The target is a LuxR family transcriptional regulator from Streptomyces.

Target sequence: MTAPALPGPSPHGGGPAPYLTDTQTLVLHRFAEGHTCRQIARELGVSEVTVRGYSQRLQGALGAETIAHAVHLAHQLGMLNDLPRSVRRGLSPELVEVLRLVAAGMPDSRIAQVLDRPVYTVSDQVKRLRQRLGARDRSHAAVLGMAAGLVRPQDIDAA

Starting antibody Fv: VH: QVQLVQSGAEVKKPGASVKVSCKASGYTFTSSVIEWVRQAPRQGLEWMGEIFPSDGPSRLNQKFKDRVTMTRDTSTSTVYMELSSLRSEDTAVYYCARPRGSIPFYYWGQGTLVTVSS VL: DIVMTQTPLSLSVTPGQPASISCRSSQSLLKDEGDTLLYWYLHKPGQPPQLLIYEASNRVSGVPDRFSGSGSGTDFTLKISRVEAEDVGVYYCMQGRQQPETFGGGTKVEIK

Folding the sequences together gives this model.
Amino acid sequence: MTAPALPGPSPHGGGPAPYLTDTQTLVLHRFAEGHTCRQIARELGVSEVTVRGYSQRLQGALGAETIAHAVHLAHQLGMLNDLPRSVRRGLSPELVEVLRLVAAGMPDSRIAQVLDRPVYTVSDQVKRLRQRLGARDRSHAAVLGMAAGLVRPQDIDAA
Amino acid sequence: QVQLVQSGAEVKKPGASVKVSCKASGYTFTSSVIEWVRQAPRQGLEWMGEIFPSDGPSRLNQKFKDRVTMTRDTSTSTVYMELSSLRSEDTAVYYCARPRGSIPFYYWGQGTLVTVSS
Amino acid sequence: DIVMTQTPLSLSVTPGQPASISCRSSQSLLKDEGDTLLYWYLHKPGQPPQLLIYEASNRVSGVPDRFSGSGSGTDFTLKISRVEAEDVGVYYCMQGRQQPETFGGGTKVEIK
Repeated sequence: MTAPALPGPSPHGGGPAPYLTDTQTLVLHRFAEGHTCRQIARELGVSEVTVRGYSQRLQGALGAETIAHAVHLAHQLGMLNDLPRSVRRGLSPELVEVLRLVAAGMPDSRIAQVLDRPVYTVSDQVKRLRQRLGARDRSHAAVLGMAAGLVRPQDIDAA
Repeated sequence: QVQLVQSGAEVKKPGASVKVSCKASGYTFTSSVIEWVRQAPRQGLEWMGEIFPSDGPSRLNQKFKDRVTMTRDTSTSTVYMELSSLRSEDTAVYYCARPRGSIPFYYWGQGTLVTVSS
Repeated sequence: DIVMTQTPLSLSVTPGQPASISCRSSQSLLKDEGDTLLYWYLHKPGQPPQLLIYEASNRVSGVPDRFSGSGSGTDFTLKISRVEAEDVGVYYCMQGRQQPETFGGGTKVEIK
């Protein structure tokens, strides 16, 4: 006997439709809130390896290549509508410009050149955007910016 | 030809306020931060803060606490720095400046002497 | 805040002789791609400060080649190979690594 087919085939395989388990959903939300694998492991009482396994499975279920991509897709699907207020709050235009270049992987010195701003201004802007998003580092800020709709996929692929 | 043209010298009494203007030309006004620096006669150069003319947010040196306000008027391409509760040690030449690329304080206004005396 | 310490406080130089100004920062001024975010300004009375050297060692276009900057990390030097009358003024180092950007206390250069 065959199991019932799930809706919507994945473009990357013949597996079931991309439904998340309750644990995968929890882990996705924790990543979207900017928690690290170690923090999630601590919260769930499991190993970091186990959390990386959940991360790989939820990425596969969403058709994502990275956790940031998975968070973006989850946002588009409405799975992250209950994110903290700090993530949903807009940023001023000058901070959004910086956030988009952070998401593209640029260091502060390069961002300063692109935006015609002193390095000390950009470094302060990165600190401020992280504070307003509740981000612990640059990668986390990119993830939260995508979840809030402030960073677009093309901002990441602009190379 | 980037130009920053400041308002004229002012003489003030202690406790008063002064508002110095800086009119920008030769570039897109909203595309660059404008910063303020002062030079007291016996003091070094001191950064006061910066403003982004596009939507007006400012970042101020904590030394000045609540005494400094920076604003802009995009219709006249002008930024303003207002220093309140003036003291004699606020006697200085006040400069606006902007970067060239990432190089800070490249273009300067001509300076505005503010003299605070009783 | 990054503290910038300049020495000496003043220099009295015979025309044509060299001058050397030291600047030390309380933290490294090195940033991302190896950029060293140290700047030298000359302030003459009645004029705004003028940038001489950016990123420790790069002369601004139009600055005479008798001016040179060197150093890395926390220790920096501005040299004037032959001081001329037009070089009189107060020299400042400034760090551009982080806000608040901060200046050294200045070095007054005079001709004797």

All structures and binding changes here are computed predictions, not laboratory measurements.

## Candidate 1: H:Phe52 and L:Asp32

We begin with lysine in place of H:Phe52 and asparagine in place of L:Asp32. (H: and L: mark the antibody's heavy and light chains, each numbered sequentially; target residues have no prefix.) The phenylalanine rests against Glu94, Arg117 and Thr121. The aspartate touches Pro107 and hydrogen-bonds to Ser109 and the Asp108 backbone.

This variant is predicted to lose affinity relative to the parent, meaning the best design so far. It has no reliable docked position, and neither replacement can be blamed alone.

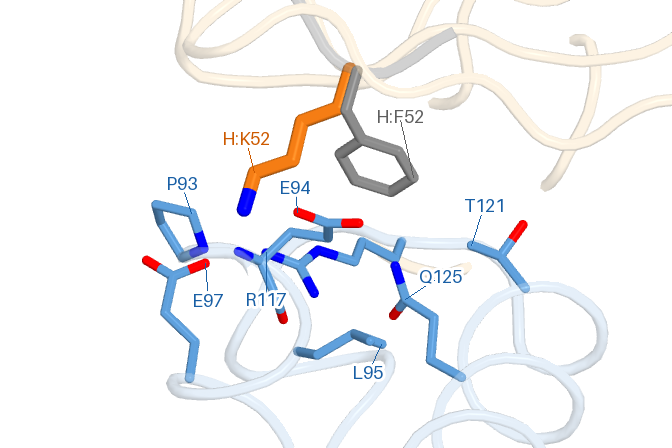
Lysine (orange) in place of H:Phe52 (gray), overlaid on the parent's pose near target residues Glu94, Arg117 and Thr121 (blue). These views use one predicted model apiece and draw its polar contacts as dashes; the discussion ignores those that don't recur across predictions.

## Candidate 2: H:Phe52 and H:Ser102

Lysine in place of H:Phe52 now comes with lysine in place of H:Ser102, which contacts Ala112 and Gln113.

The prediction flags this pair as probably looser than the parent. Its contacts are uncertain. Losing the aromatic ring may explain both results so far, but that replacement is never tested alone.

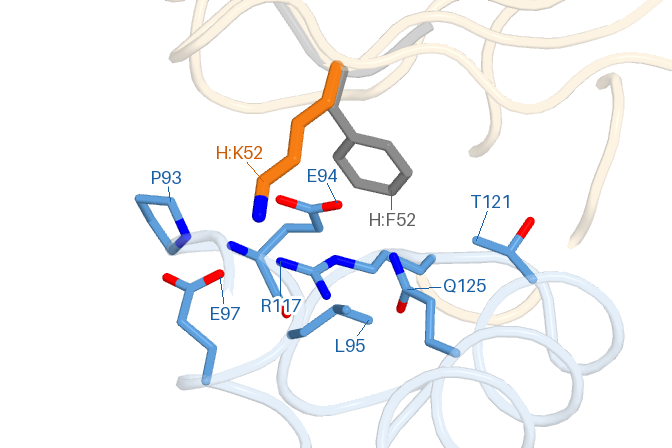
Lysine in place of H:Phe52, overlaid near Glu94, Arg117 and Thr121.

## Candidate 3: H:Gly101

Consider leucine in place of H:Gly101, which just brushes Asp116 and Arg117.

It is expected to hurt binding, so the parent stays. No dependable arrangement emerges; this loop may need glycine's small size or backbone freedom to approach the target.

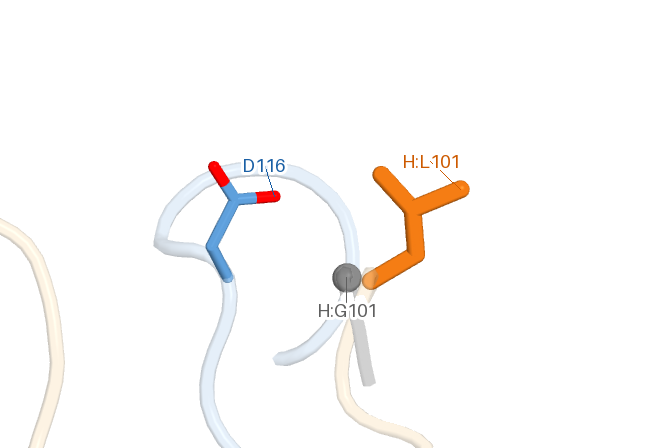
Leucine in place of H:Gly101, overlaid beside Asp116.

## Candidate 4: L:Asp32 and L:Glu101

Tyrosine goes in place of both L:Asp32, which holds the Pro107 to Ser109 stretch, and L:Glu101, which touches and hydrogen-bonds to Tyr120.

The prediction classes this mutant as affinity-reducing. Its placement is unclear. Either ring could crowd a site that suits a smaller hydrogen-bond acceptor.

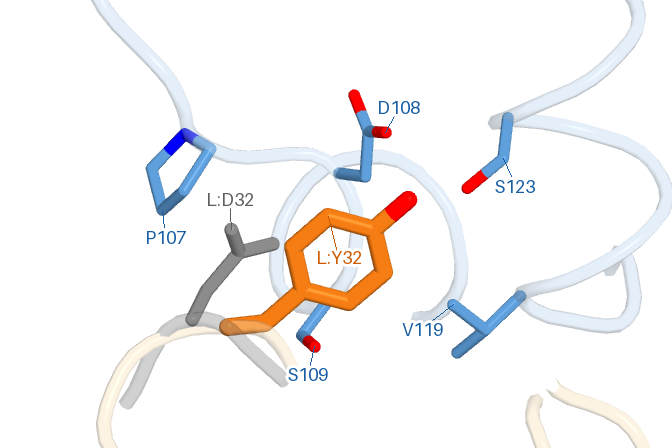
Tyrosine in place of L:Asp32, overlaid near Pro107, Asp108 and Ser109.

## Candidate 5: H:Glu35

Next is isoleucine in place of H:Glu35, which lies against Tyr120 and hydrogen-bonds to it.

Computed against the parent, the outcome is negative for binding. The new contacts cannot be trusted, but isoleucine's side chain cannot hydrogen-bond, so Tyr120 plausibly loses a useful polar partner.

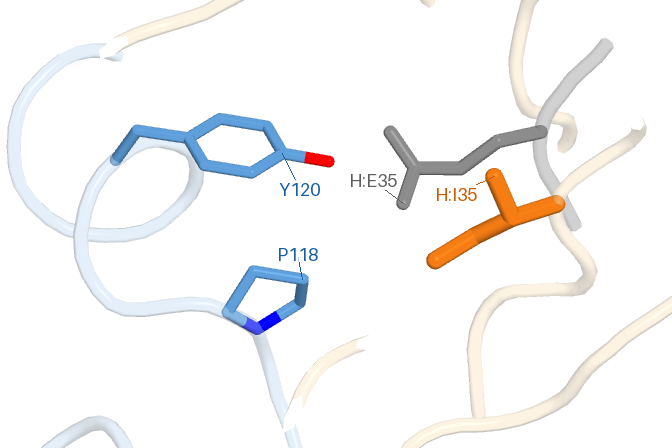
Isoleucine in place of H:Glu35, with Pro118 and Tyr120.

## Candidate 6: H:Ser31

Here we have aspartate in place of H:Ser31, which makes no consistent contact with the target.

In short, binding is predicted to be worse. With no settled pose for the variant and no contact to lose, the interface offers no explanation.

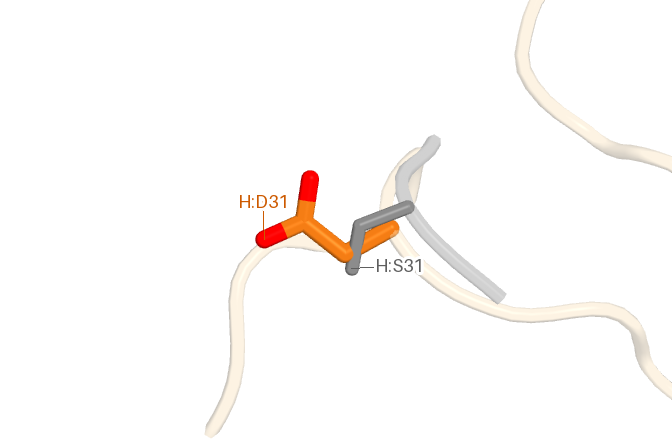
Aspartate in place of H:Ser31, overlaid with no target residue close enough to draw.

## Candidate 7: H:Phe105

This candidate has methionine in place of H:Phe105, which only grazes Tyr120.

The variant is expected to keep about the parent's affinity and is not carried forward. Methionine grazes Tyr120 too, suggesting that either hydrophobic side chain can fill this space.

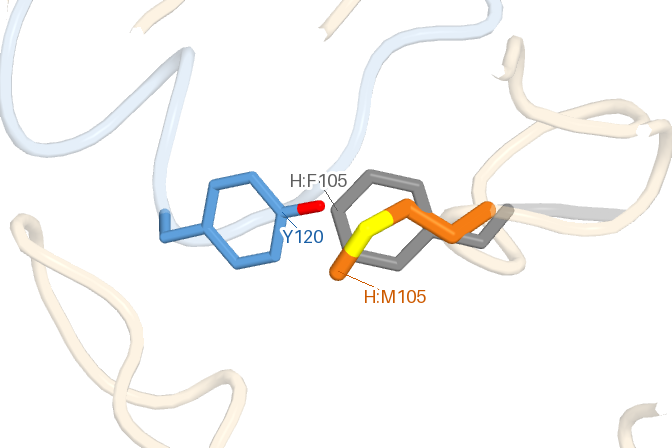
Methionine in place of H:Phe105, beside Tyr120.

## Candidate 8: H:Ser31

Now valine goes in place of H:Ser31, the serine without a steady target partner.

It is flagged in the modelling as probably looser than the parent, and its docking is uncertain. Charged and hydrophobic replacements both lose here, so serine may support the loop's shape, though the contacts cannot show this.

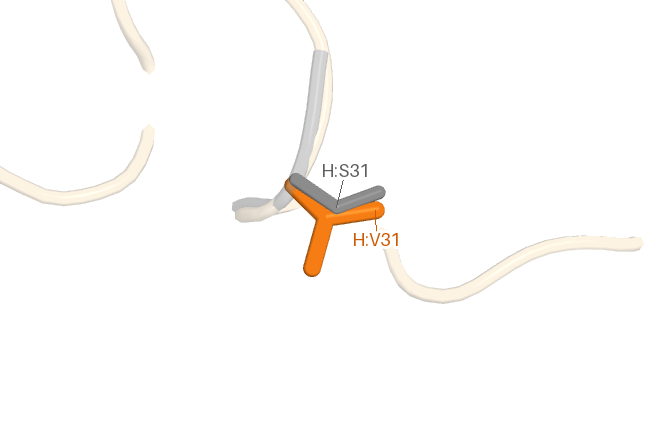
Valine in place of H:Ser31, overlaid with no target residue in range.

## Candidate 9: L:Leu37

Let's turn to tyrosine in place of L:Leu37, which makes a hydrophobic contact with Val119.

It is predicted to hurt binding. The complex is poorly defined; a longer, rigid ring may not fit where leucine meets valine.

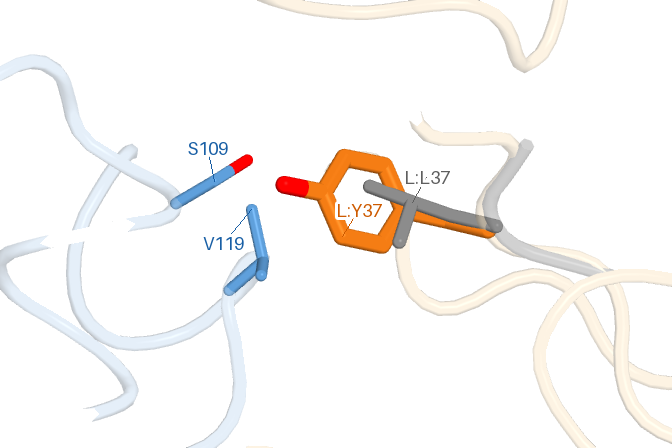
Tyrosine in place of L:Leu37, overlaid near Ser109 and Val119.

## Candidate 10: H:Pro99

The replacement is tryptophan in place of H:Pro99, which sits against Pro118.

This mutant's computed class is affinity-reducing. No reliable pose results. Tryptophan adds bulk and removes proline's backbone constraint, and either change could disturb the loop.

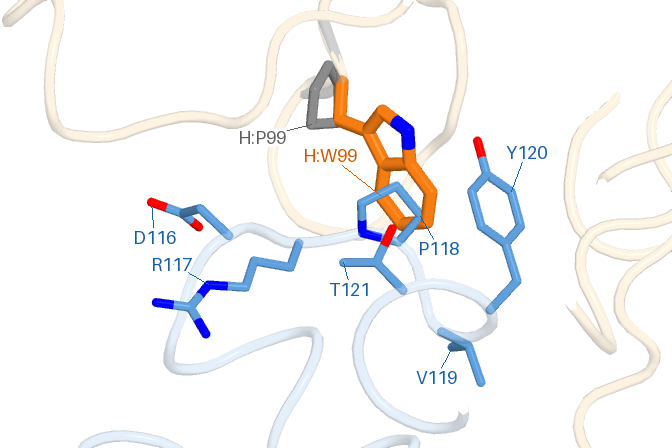
Tryptophan in place of H:Pro99, overlaid along Asp116 to Thr121.

## Candidate 11: H:Pro104 and L:Glu101

Isoleucine in place of H:Pro104 is paired with phenylalanine in place of L:Glu101. The proline touches Pro118 and Tyr120, and the glutamate hydrogen-bonds to Tyr120.

Against the parent, still the starting design, the computed outcome is negative for binding. The geometry is unresolved, but together these bulkier residues may leave Tyr120 too little room.

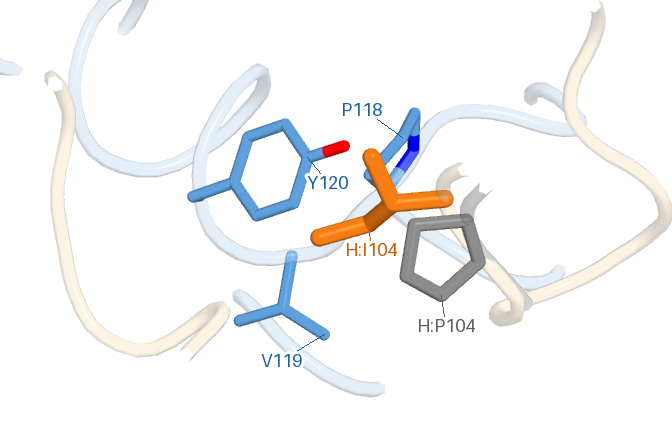
Isoleucine in place of H:Pro104, overlaid near Pro118, Val119 and Tyr120.

## Candidate 12: L:Gln99

Here we have serine in place of L:Gln99, which lies against Tyr120 and Asp124.

The short version: far better predicted binding, and this becomes the parent. Serine only skims Tyr120. Elsewhere, H:Phe52 leaves Thr121, and H:Arg59 loses both its salt bridge to Asp124 and its closeness to the like-charged Arg128. Eased repulsion might contribute, but these contacts do not explain so large a gain.

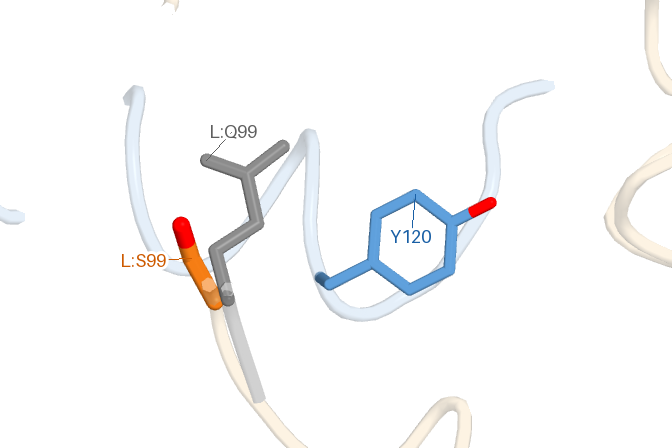
Serine in place of L:Gln99 beside Tyr120, with the previous binder overlaid on the new pose.

## Candidate 13: L:Glu101

Next is proline in place of L:Glu101, which in this parent touches Tyr120 without a hydrogen bond.

The variant is predicted to gain affinity and becomes the parent. Proline keeps the Tyr120 contact, H:Phe52 regains Thr121, and H:Arg59 bonds to Thr121 and Asp124. H:Ser54 loses a hydrogen bond to Glu94, and L:Asp32 sits less snugly against Ser109. A compact, uncharged ring may suit this spot better than glutamate or the large aromatics in the earlier pairs.

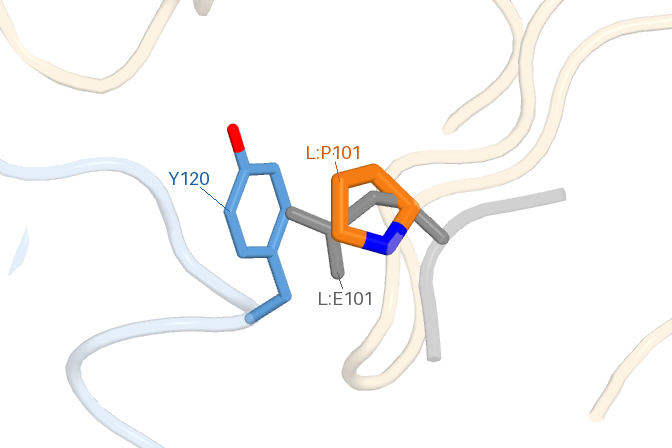
Proline in place of L:Glu101, beside Tyr120.

## Candidate 14: H:Arg59

Asparagine goes in place of H:Arg59, which hydrogen-bonds to Thr121 and forms a salt bridge with Asp124, but lies near Arg128.

Predicted binding is probably indistinguishable from that of the parent, which stays. Asparagine hydrogen-bonds to Arg128 instead, and L:Gly96 gains a backbone hydrogen bond with Tyr120. These bonds and reduced repulsion may offset what is lost.

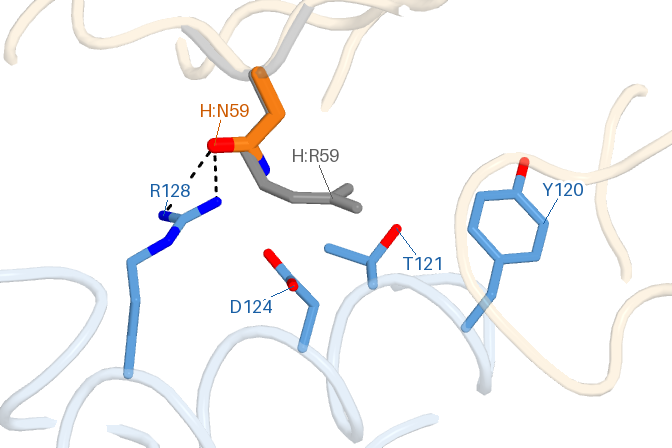
Asparagine in place of H:Arg59, with Thr121, Asp124 and Arg128.

## Candidate 15: L:Asp35

Consider serine in place of L:Asp35, a hydrogen-bond partner of Ser109.

It leaves modelled binding about the same and is not kept. Serine makes no lasting target contact, while H:Ser102 gains a hydrogen bond to Gln113. The aspartate's bond appears dispensable, or easily compensated.

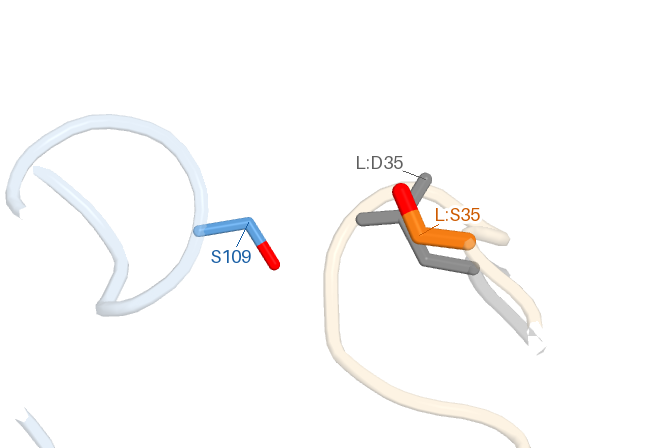
Serine in place of L:Asp35, near Ser109.

## Candidate 16: L:Asp35 and L:Ser99

Isoleucine in place of L:Asp35 comes with glutamine in place of L:Ser99. The aspartate hydrogen-bonds to Ser109, and the serine lightly contacts Tyr120 and Asp124.

Computed against the parent, the outcome is positive for binding, and both replacements are kept. Isoleucine just reaches Ser109, while glutamine again lies against Tyr120 and Asp124. L:Asp32 settles against Ser109, and H:Arg59 trades its Thr121 bond and close fit with Asp124 for contact with Arg128. Neither replacement can take the credit alone. Since removing this glutamine gave a large predicted gain earlier, its effect may depend on neighbors such as L:Pro101.

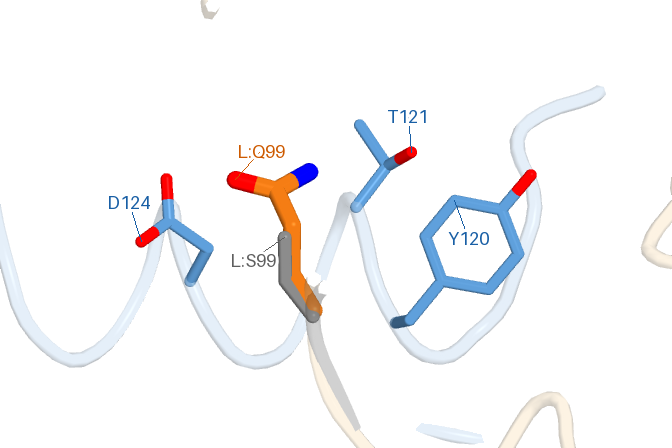
Glutamine in place of L:Ser99, with Tyr120, Thr121 and Asp124.

## The resulting design

Candidate 16 is the best overall, with far better predicted binding than the start and a moderately confident interface. Its net replacements are isoleucine in place of L:Asp35 and proline in place of L:Glu101.

Final sequence: VH: QVQLVQSGAEVKKPGASVKVSCKASGYTFTSSVIEWVRQAPRQGLEWMGEIFPSDGPSRLNQKFKDRVTMTRDTSTSTVYMELSSLRSEDTAVYYCARPRGSIPFYYWGQGTLVTVSS VL: DIVMTQTPLSLSVTPGQPASISCRSSQSLLKDEGITLLYWYLHKPGQPPQLLIYEASNRVSGVPDRFSGSGSGTDFTLKISRVEAEDVGVYYCMQGRQQPPTFGGGTKVEIK

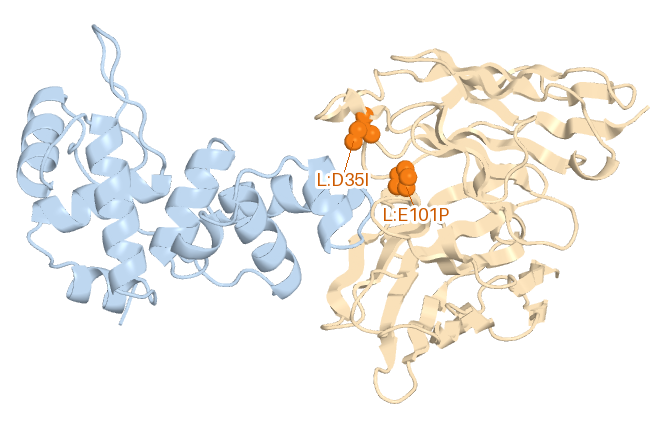
The final complex, with the target pale blue, the binder pale orange and side chains that differ from the start as orange spheres.

The predictions favor a close fit around the target's Pro118 to Thr121 stretch, especially Tyr120. That means hydrogen-bond acceptors at H:Glu35 and the untested H:Glu50, compact rings at H:Pro99, H:Pro104 and L:Pro101, and an aliphatic L:Leu37 against Val119. They also favor keeping H:Gly101, whose backbone bonds to Asp116 and Arg117 in the final model.

On the flanks, they favor an aromatic H:Phe52 and a hydrogen-bonding L:Asp32, although that evidence comes from paired replacements. Salt bridges from L:Lys31 to Asp108 and from H:Arg98 to Asp116 are modelled but untested. H:Arg59, H:Phe105 and L:Ile35 allow some variation, and the choice between L:Gln99 and serine seems to depend on context.

The predictions argue against adding bulk around the central stretch, removing the polar side chain of H:Glu35, or assuming that a residue without contacts, such as H:Ser31, is free to change.